# Designing a Minibinder Against a DUF2808 Domain-Containing Protein

The target is a DUF2808 domain-containing protein from Synechococcales.

Target sequence: MGRTLLLLTAVLWSGHSYAQTAFLDKREFSAKGGLVKVKLGVSHSRQGAVELTVRLKGAGKDDQTPGSILTESVSIVPRAFKIPPNKFRKVLISFEPKVTTRTPYFACVVYQPPVERMDRDGRAGGSMLLATESCSRFWVMP

Starting binder sequence: DKLVEMWKQFMREFMNSDKAPGPDGWISIDKLRQYFRKFLKKNGGEDVTDEQFDYMLEHADELQ

Predicted structure:
């Protein structure tokens, strides 16, 4: 039975998180032409619909850390939606970066738990909000 | 890895093709799997198991 079975069991348990994936069509985009169009794929394979919101962020303290949400001249379609189990959805992010050097940006997805469960957990013991954010970095070239 | 490179090529082509749903629509993961298998056949790739496909989709951001 050994350590091999224990490792396989641990791998199976680690699969209990929400199986939502957000990924980009590519990691580098050109600002030539002014408008940058970023395609984000979102998939969900777990039971129950998941409510989510898409955000565009600039860099924070460094190139690896998401910063402030960008809203000026930013189009995200759809910005907020529920995704049913076993579905994939494309999100289009369009914006007009004013960059003079290679600049990082983050496409972020915020996964929202049902309000009733979060309120109950929050009251019961100082539990934190279960909403999670997943960000994918991309670069814009001047 | 050849499979990973074909996955990356597939996702770029699919996301920019008429087969991808518009921003207001969904496609089933089963249908996406069918599209990837067709892509592999067209481009001389070896077929994948459902488990291999699910793994690649679940780790798509890391693979890109």
């Amino acid at each position: 039975m050994g350590r091999t079975l224990l490792l396989l069991t641990a791998v199976l348990w680690s699969g209990h998180s929400y199986a939502q994936t957000a990924f980009l069509d590519k990691r580098e985009f050109s600002a030539k032409g002014g408008l940058v169009k970023v395609k984000l794929g979102v998939s969900h394979s777990r039971q129950g619909a998941v409510e989510l919101t898409v955000r565009l962020k600039g860099a924070g303290k460094d190139d690896q850390t998401p910063g402030s949400i960008l809203t000026e001249s930013v189009s995200i379609v759809p910005r907020a939606f529920k995704i049913p189990p076993n579905k994939f959805r494309k999100v289009l992010i369009s914006f007009e970066p004013k960059v003079t050097t290679r600049t990082p940006y983050f496409a972020c997805v915020v996964y929202q738990p049902p309000v009733e469960r979060m309120d109950r957990d929050g009251r019961a013991g100082g539990s934190m909000l279960l909403a999670t954010e997943s960000c994918s970095r991309f670069w814009v070239m001047p | 890895d050849k499979l990973v490179e074909m996955w990356k090529q597939f996702m770029r082509e699919f996301m920019n093709s008429d087969k991808a749903p518009g921003p207001d629509g969904w496609i089933s993961i089963d249908k996406l799997r069918q599209y990837f298998r067709k892509f592999l056949k067209k481009n001389g790739g070896e077929d994948v198991t459902d488990e291999q496909f699910d793994y690649m989709l679940e780790h798509a951001d890391e693979l890109q």

Every structure and every binding outcome described here is computed by a model; none is measured.

## 1. Positions 20, 29 and 58

What happens when three substitutions enter the starting design together: A to M at position 20 in a loop, I to V at position 29 on helix 2, and E to Q at position 58 on helix 3? The mutant is predicted to bind better, and it becomes the working design. V29 keeps the backbone hydrogen bond with the target's N86 and the contacts with N86 and K87, but gives up S45. Q58 now rests on the target's Y18, while M20 finds no lasting contact. Elsewhere, the binder's F14 and S17 gain backbone hydrogen bonds to the target's K90. Because the three changes arrive together, none can be credited alone.

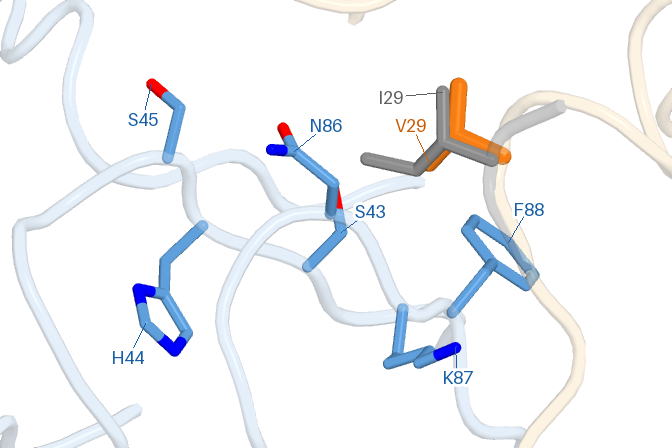
I to V at position 29, with the old side chain in gray, the new one in orange and the target's S43, H44, S45, N86, K87 and F88 in blue. Each close-up shows one of several predicted models, with close polar atoms joined by dashes; the text follows the consensus of the predictions, so the two can differ.

## 2. Position 11, to arginine

M11 sits on helix 1. What does a substitution of M to R at position 11 do? It is expected to hurt, so the working design stays as it was. M11 lies against two aromatic residues of the target, F23 and F88. R11 keeps F23 and adds a hydrogen bond to the backbone of the target's L24, but it loses F88. Probably a charged side chain is a poorer partner for this greasy pair, and the new hydrogen bond does not make up the difference.

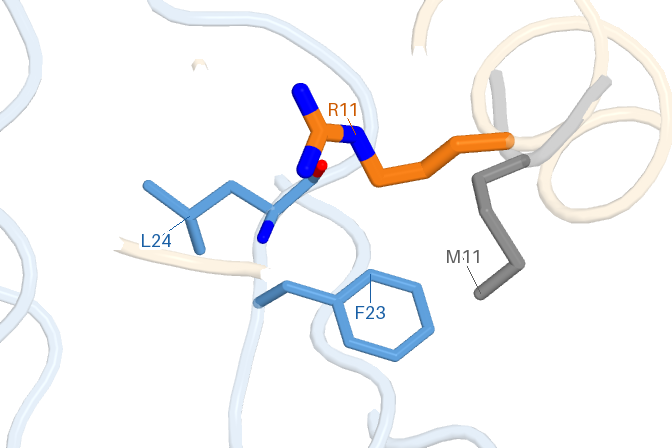
M to R at position 11, with the old binder laid onto the new pose and the target's F23 and L24 shown.

## 3. Position 11, to leucine

If charge is one question at this position, shape is another. What if the side chain stays hydrophobic, with M to L at position 11? This mutant too is inferior by the score, and it is set aside. L11 still touches the target's F23 but, like the arginine, no longer reaches F88. The binder's W7 and Q64 also lose their contacts with F23. A likely reason is that leucine is shorter than methionine and cannot cover both rings.

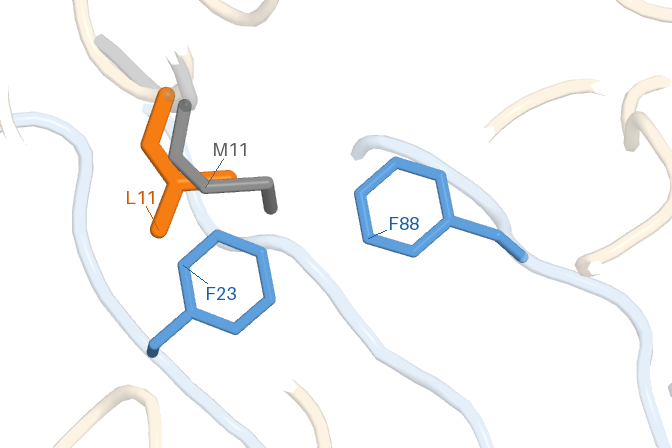
M to L at position 11, with the target's F23 and F88 shown.

## 4. Positions 26, 27 and 64

Now take three loop positions at once: W to E at position 26, I to D at position 27, and Q to Y at position 64. How does the interface respond? The mutant is predicted to bind far worse, and the working design is kept. Before the change, W26 covers the target's I83, P84, K87 and R89, I27 lies on F88 and shares backbone hydrogen bonds with it, and Q64 touches F23 and R27 while bonding to the backbone of L24. Afterwards the model cannot place the binder reliably, so there are no new contacts to read. An acidic residue facing F88 may be part of the trouble, but the trial cannot separate the three.

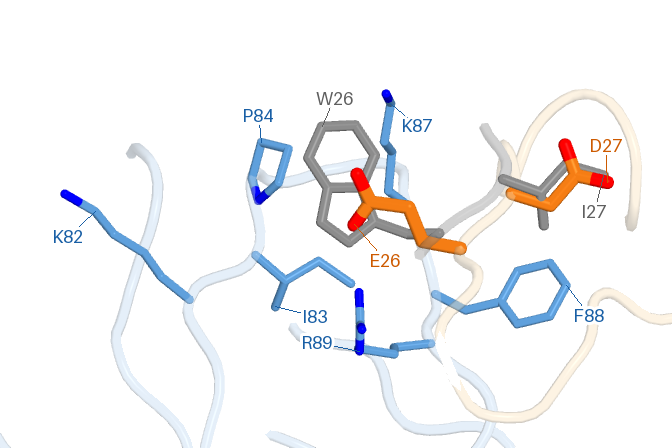
W to E at position 26 and I to D at position 27, with the target's K82, I83, P84, K87, F88 and R89 shown.

## 5. Position 64, to glycine

Can position 64, in the loop at the binder's end, do without a side chain? Try Q to G there, alone. The substitution is predicted to diminish binding greatly, and it is not carried forward. Q64 contributes contacts with the target's F23 and R27 and a side-chain hydrogen bond to the backbone of L24. Glycine has no side chain to supply any of these, which plausibly explains the loss; the mutant's own pose is too uncertain to show more.

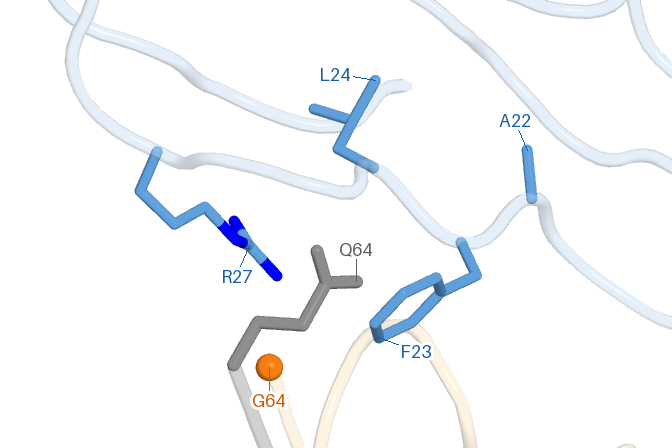
Q to G at position 64, with the target's A22, F23, L24 and R27 shown.

## 6. Position 61

D61, on helix 3, carries a negative charge. What if the charge is removed, with D to Q at position 61? The mutant is superior by the score and becomes the working design. That may surprise you, because D61 makes a salt bridge and a backbone hydrogen bond with the target's R27, plus a hydrogen bond to S136, and the R27 contacts disappear. Q61 instead bonds to both S134 and S136 and touches A22. It seems that a neutral, polar side chain suits this serine-lined patch better than a charged one.

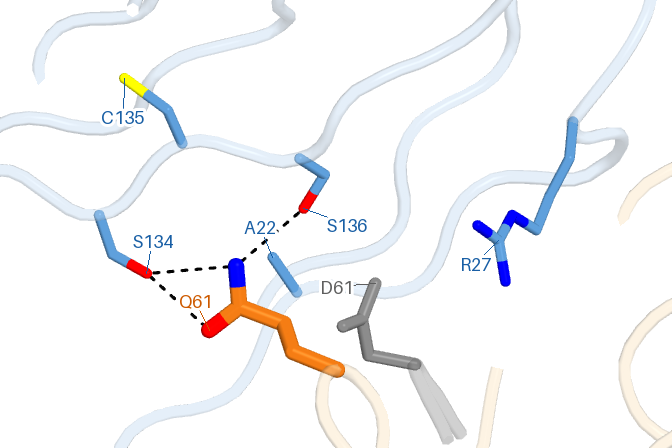
D to Q at position 61, with the target's A22, R27, S134, C135 and S136 shown.

## 7. Position 57

Further back on helix 3 is L57. Will this spot accept a long, charged side chain, L to R at position 57? By prediction it binds far worse, and the working design is unchanged. L57 lies against the target's T21 and F88, and its backbone bonds to T21. R57 keeps that backbone bond and gains a hydrogen bond to S43, but the packing on T21 and F88 goes. The binder's F14 also lets go of F88 and K90. The likely cost is hydrophobic contact traded for a charge.

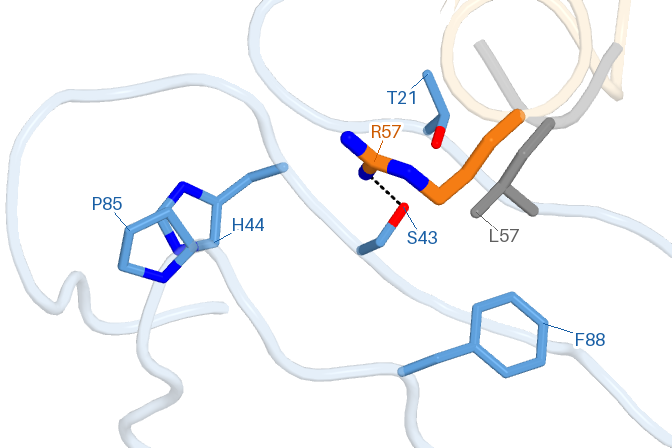
L to R at position 57, with the target's T21, S43, H44, P85 and F88 shown.

## 8. Position 52

What about a helix 3 residue that has no lasting contact with the target? Consider Q to G at position 52. Predicted binding is essentially unchanged, and the substitution is not adopted. Neither Q52 nor G52 holds on to any target residue, so there is little at the interface to gain or lose.

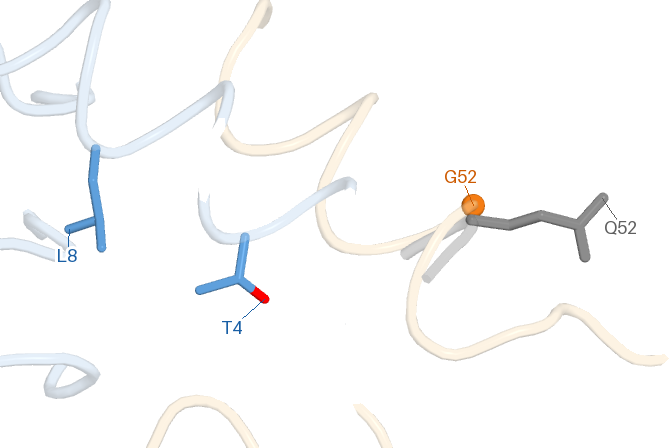
Q to G at position 52, with the target's T4 and L8 shown.

## 9. Position 64, to arginine

Return to position 64. If a side chain is needed, will a longer, positively charged one serve, Q to R? It is expected to hurt badly, and the working design keeps its glutamine. Q64 touches the target's F23 and R27, bonds to the backbone of L24 through its side chain, and bonds to R27 through its own backbone. The arginine mutant has no trustworthy pose to compare. One plausible reason is that a second positive charge beside R27 is repelled.

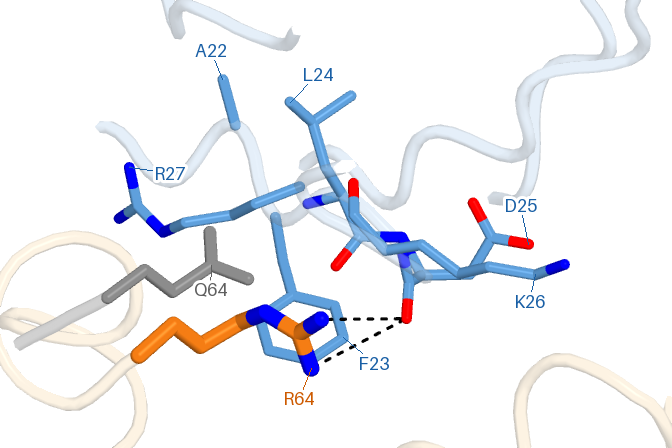
Q to R at position 64, with the target's A22, F23, L24, D25, K26 and R27 shown.

## 10. Positions 15, 27 and 60

Can the hydrophobic residues be exchanged for other hydrophobic ones? Three substitutions come together: M to F at position 15 on helix 1, I to L at position 27 in a loop, and A to L at position 60 on helix 3. The mutant is far inferior by the score, and nothing is carried forward. M15 spans the target's F23, K39, L40, G41, F88 and K90; I27 meets F88; A60 touches F23. The model gives no dependable placement for the replacements. Perhaps the added bulk does not fit, but this trial cannot say where.

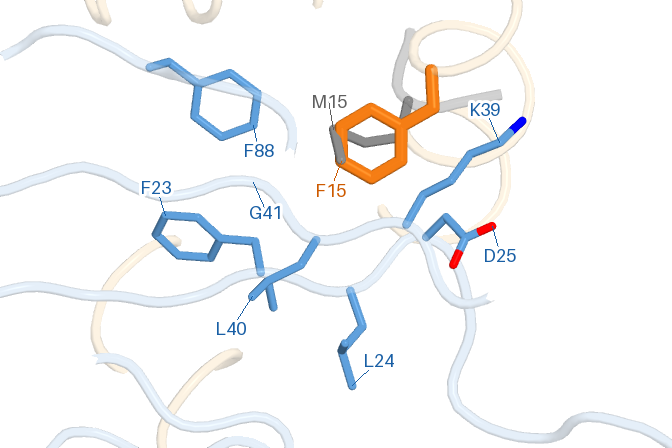
M to F at position 15, with the target's F23, L24, D25, K39, L40, G41 and F88 shown.

## 11. Position 60

So what does one of those three do by itself, A to L at position 60? Alone, it is still predicted to bind far worse, and the working design stands. A60 is a small residue resting on the target's F23, and the model is not confident where the leucine version sits. The natural inference is that there is little room here for a larger side chain. This change is enough to cause a large loss, though the other two remain unjudged.

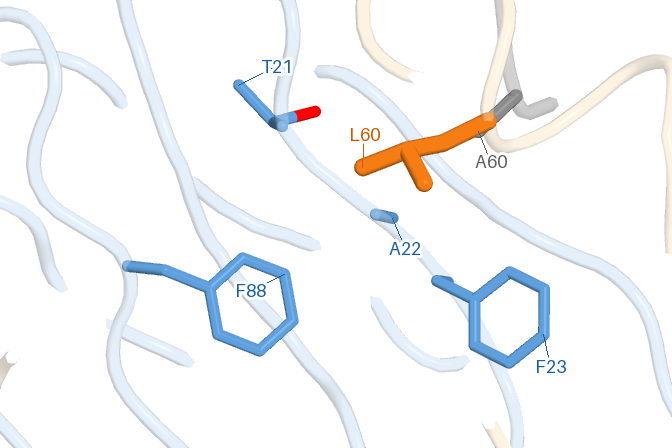
A to L at position 60, with the target's T21, A22, F23 and F88 shown.

## 12. Position 55

Y55, on helix 3, has no lasting target contact in the working design. Does it matter if its hydroxyl is removed, Y to F at position 55? The score hardly moves, and tyrosine stays. F55 does settle against the target's L7, yet that added contact brings no predicted benefit, and the contacts do not show why.

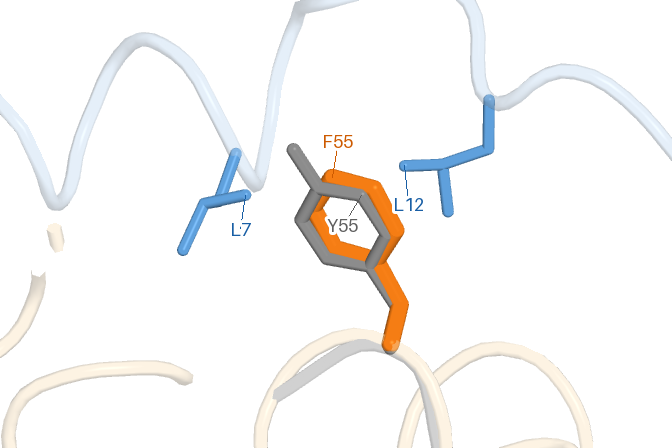
Y to F at position 55, with the old binder laid onto the new pose and the target's L7 and L12 shown.

## 13. Position 51

Is a reversal of charge felt at position 51, also on helix 3, when E becomes R? The prediction is about level with the working design, which is retained. Neither E51 nor R51 keeps a contact with the target, which fits the flat result.

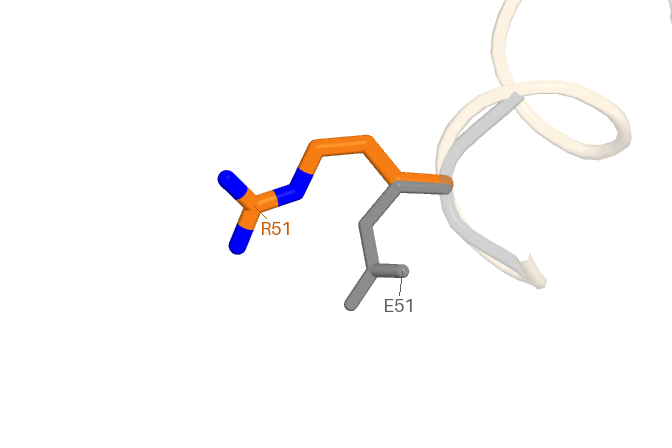
E to R at position 51, with the old binder laid onto the new pose and no target residue close enough to be drawn.

## 14. Position 26

Position 26 has so far changed only in company. What does W to D do there alone? It is predicted to boost binding, and the mutant becomes the working design. W26 covers the target's I83, P84, K87 and R89. D26 gives up I83 and P84, stays against K87 and R89, and forms a salt bridge with R89. The binder's F14 loses its contacts with F88 and K90, but the score improves all the same. A negative charge among positive ones is the likely advantage.

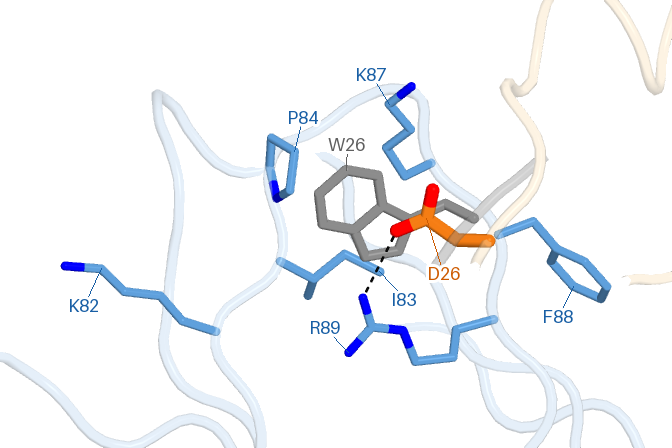
W to D at position 26, with the target's K82, I83, P84, K87, F88 and R89 shown.

## 15. Position 20

In the current pose, the loop residue M20 does touch the target. Could a polar side chain of similar length replace it, M to Q at position 20? The mutant is expected to be much worse, and methionine stays. M20 lies on the target's F88, R89 and K90, whereas Q20 holds none of them. F14 recovers its contacts with F88 and K90, but P23 loses V77 and Q64 loses R27. Glutamine's polarity probably makes it a weaker partner for F88.

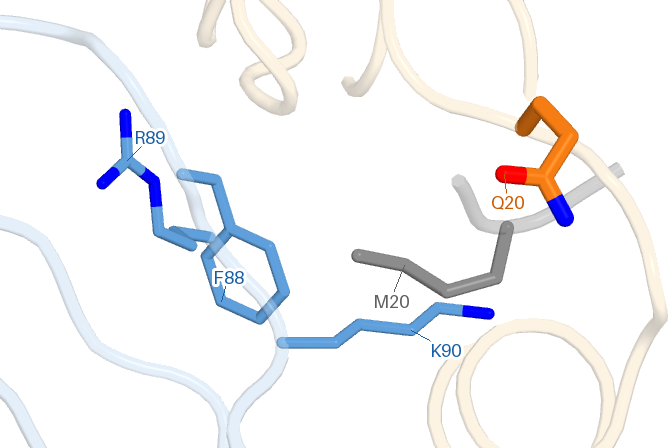
M to Q at position 20, with the target's F88, R89 and K90 shown.

## 16. Positions 28, 29 and 55

What if three substitutions span the loop and two helices: S to G at position 28, V to K at position 29, and Y to W at position 55? Predicted binding falls sharply, and the working design is kept. G28 makes the same slight contacts as S28. K29 retains V29's contacts with the target's N86 and K87, and adds hydrogen bonds to the backbone of H44 and P85. W55 moves from L7 and A10 to L6. Elsewhere, W7 and M15 lose F23, and P23 loses V77. Those losses may matter, but no single substitution can be blamed.

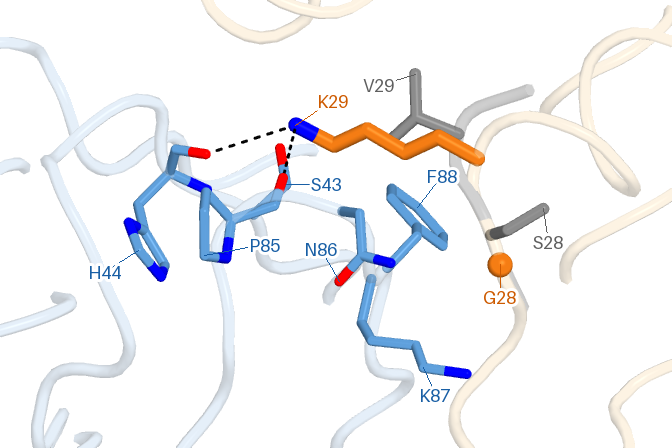
V to K at position 29 and S to G at position 28, with the target's S43, H44, P85, N86, K87 and F88 shown.

## 17. Positions 32, 58 and 60

One more set: how do L to K at position 32 on helix 2, Q to E at position 58 and A to M at position 60, both on helix 3, fare together? The mutant is far inferior by the score, and the working design remains. L32 rests on the target's F88, Q58 on S45 and A60 on F23; the new versions have no reliable pose. A larger residue at position 60 again accompanies a large loss, as leucine did, but here the effects cannot be separated.

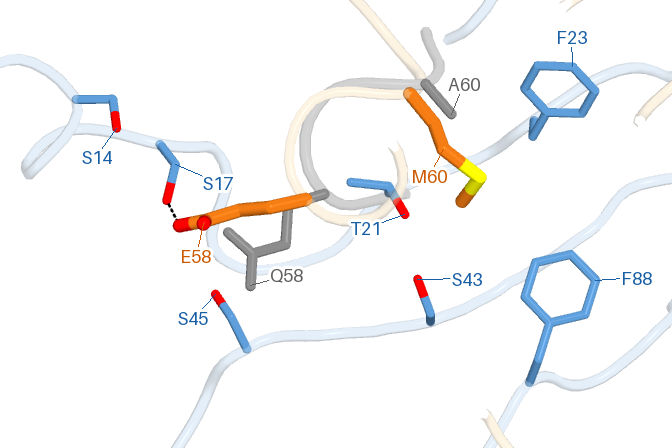
A to M at position 60 and Q to E at position 58, with the target's S14, S17, T21, F23, S43, S45 and F88 shown.

## What this target wants from a binder

The best design overall is the mutant with D26, which also carries M20, V29, Q58 and Q61. It is predicted to bind far better than the starting design.

Best design sequence: DKLVEMWKQFMREFMNSDKMPGPDGDISVDKLRQYFRKFLKKNGGEDVTDEQFDYMLQHAQELQ

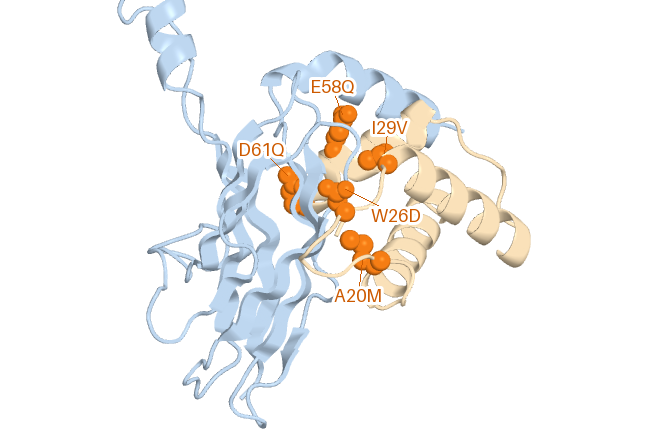
The whole complex, with the target in pale blue, the binder in pale orange, and the side chains that differ from the start as orange spheres.

The predictions favor a hydrophobic core built around the target's F23 and F88. Position 11 wants methionine, since both leucine and arginine lose F88. Position 57 wants leucine rather than arginine, and position 20 methionine rather than glutamine. Position 60 wants to stay small: leucine alone is costly. M15, I27 and L32 also serve this core, but their replacements were tried only in groups, so their individual needs are less certain.

Around the core, the chemistry is more specific. Position 26 favors aspartate, which pairs with the target's R89; glutamate appeared only in a failing group, so it remains unjudged. Position 61 favors neutral glutamine near S134 and S136. Position 64 needs its glutamine, as neither glycine nor arginine substitutes for it. V29 and Q58 belong to the best design, but their separate contributions are unknown.

Avoid charge against the aromatic pair, bulk at position 60, and added positive charge beside R27. Positions 51 and 52 tolerate the single changes tried, as does position 55 with phenylalanine, so they offer freedom more than predicted gain.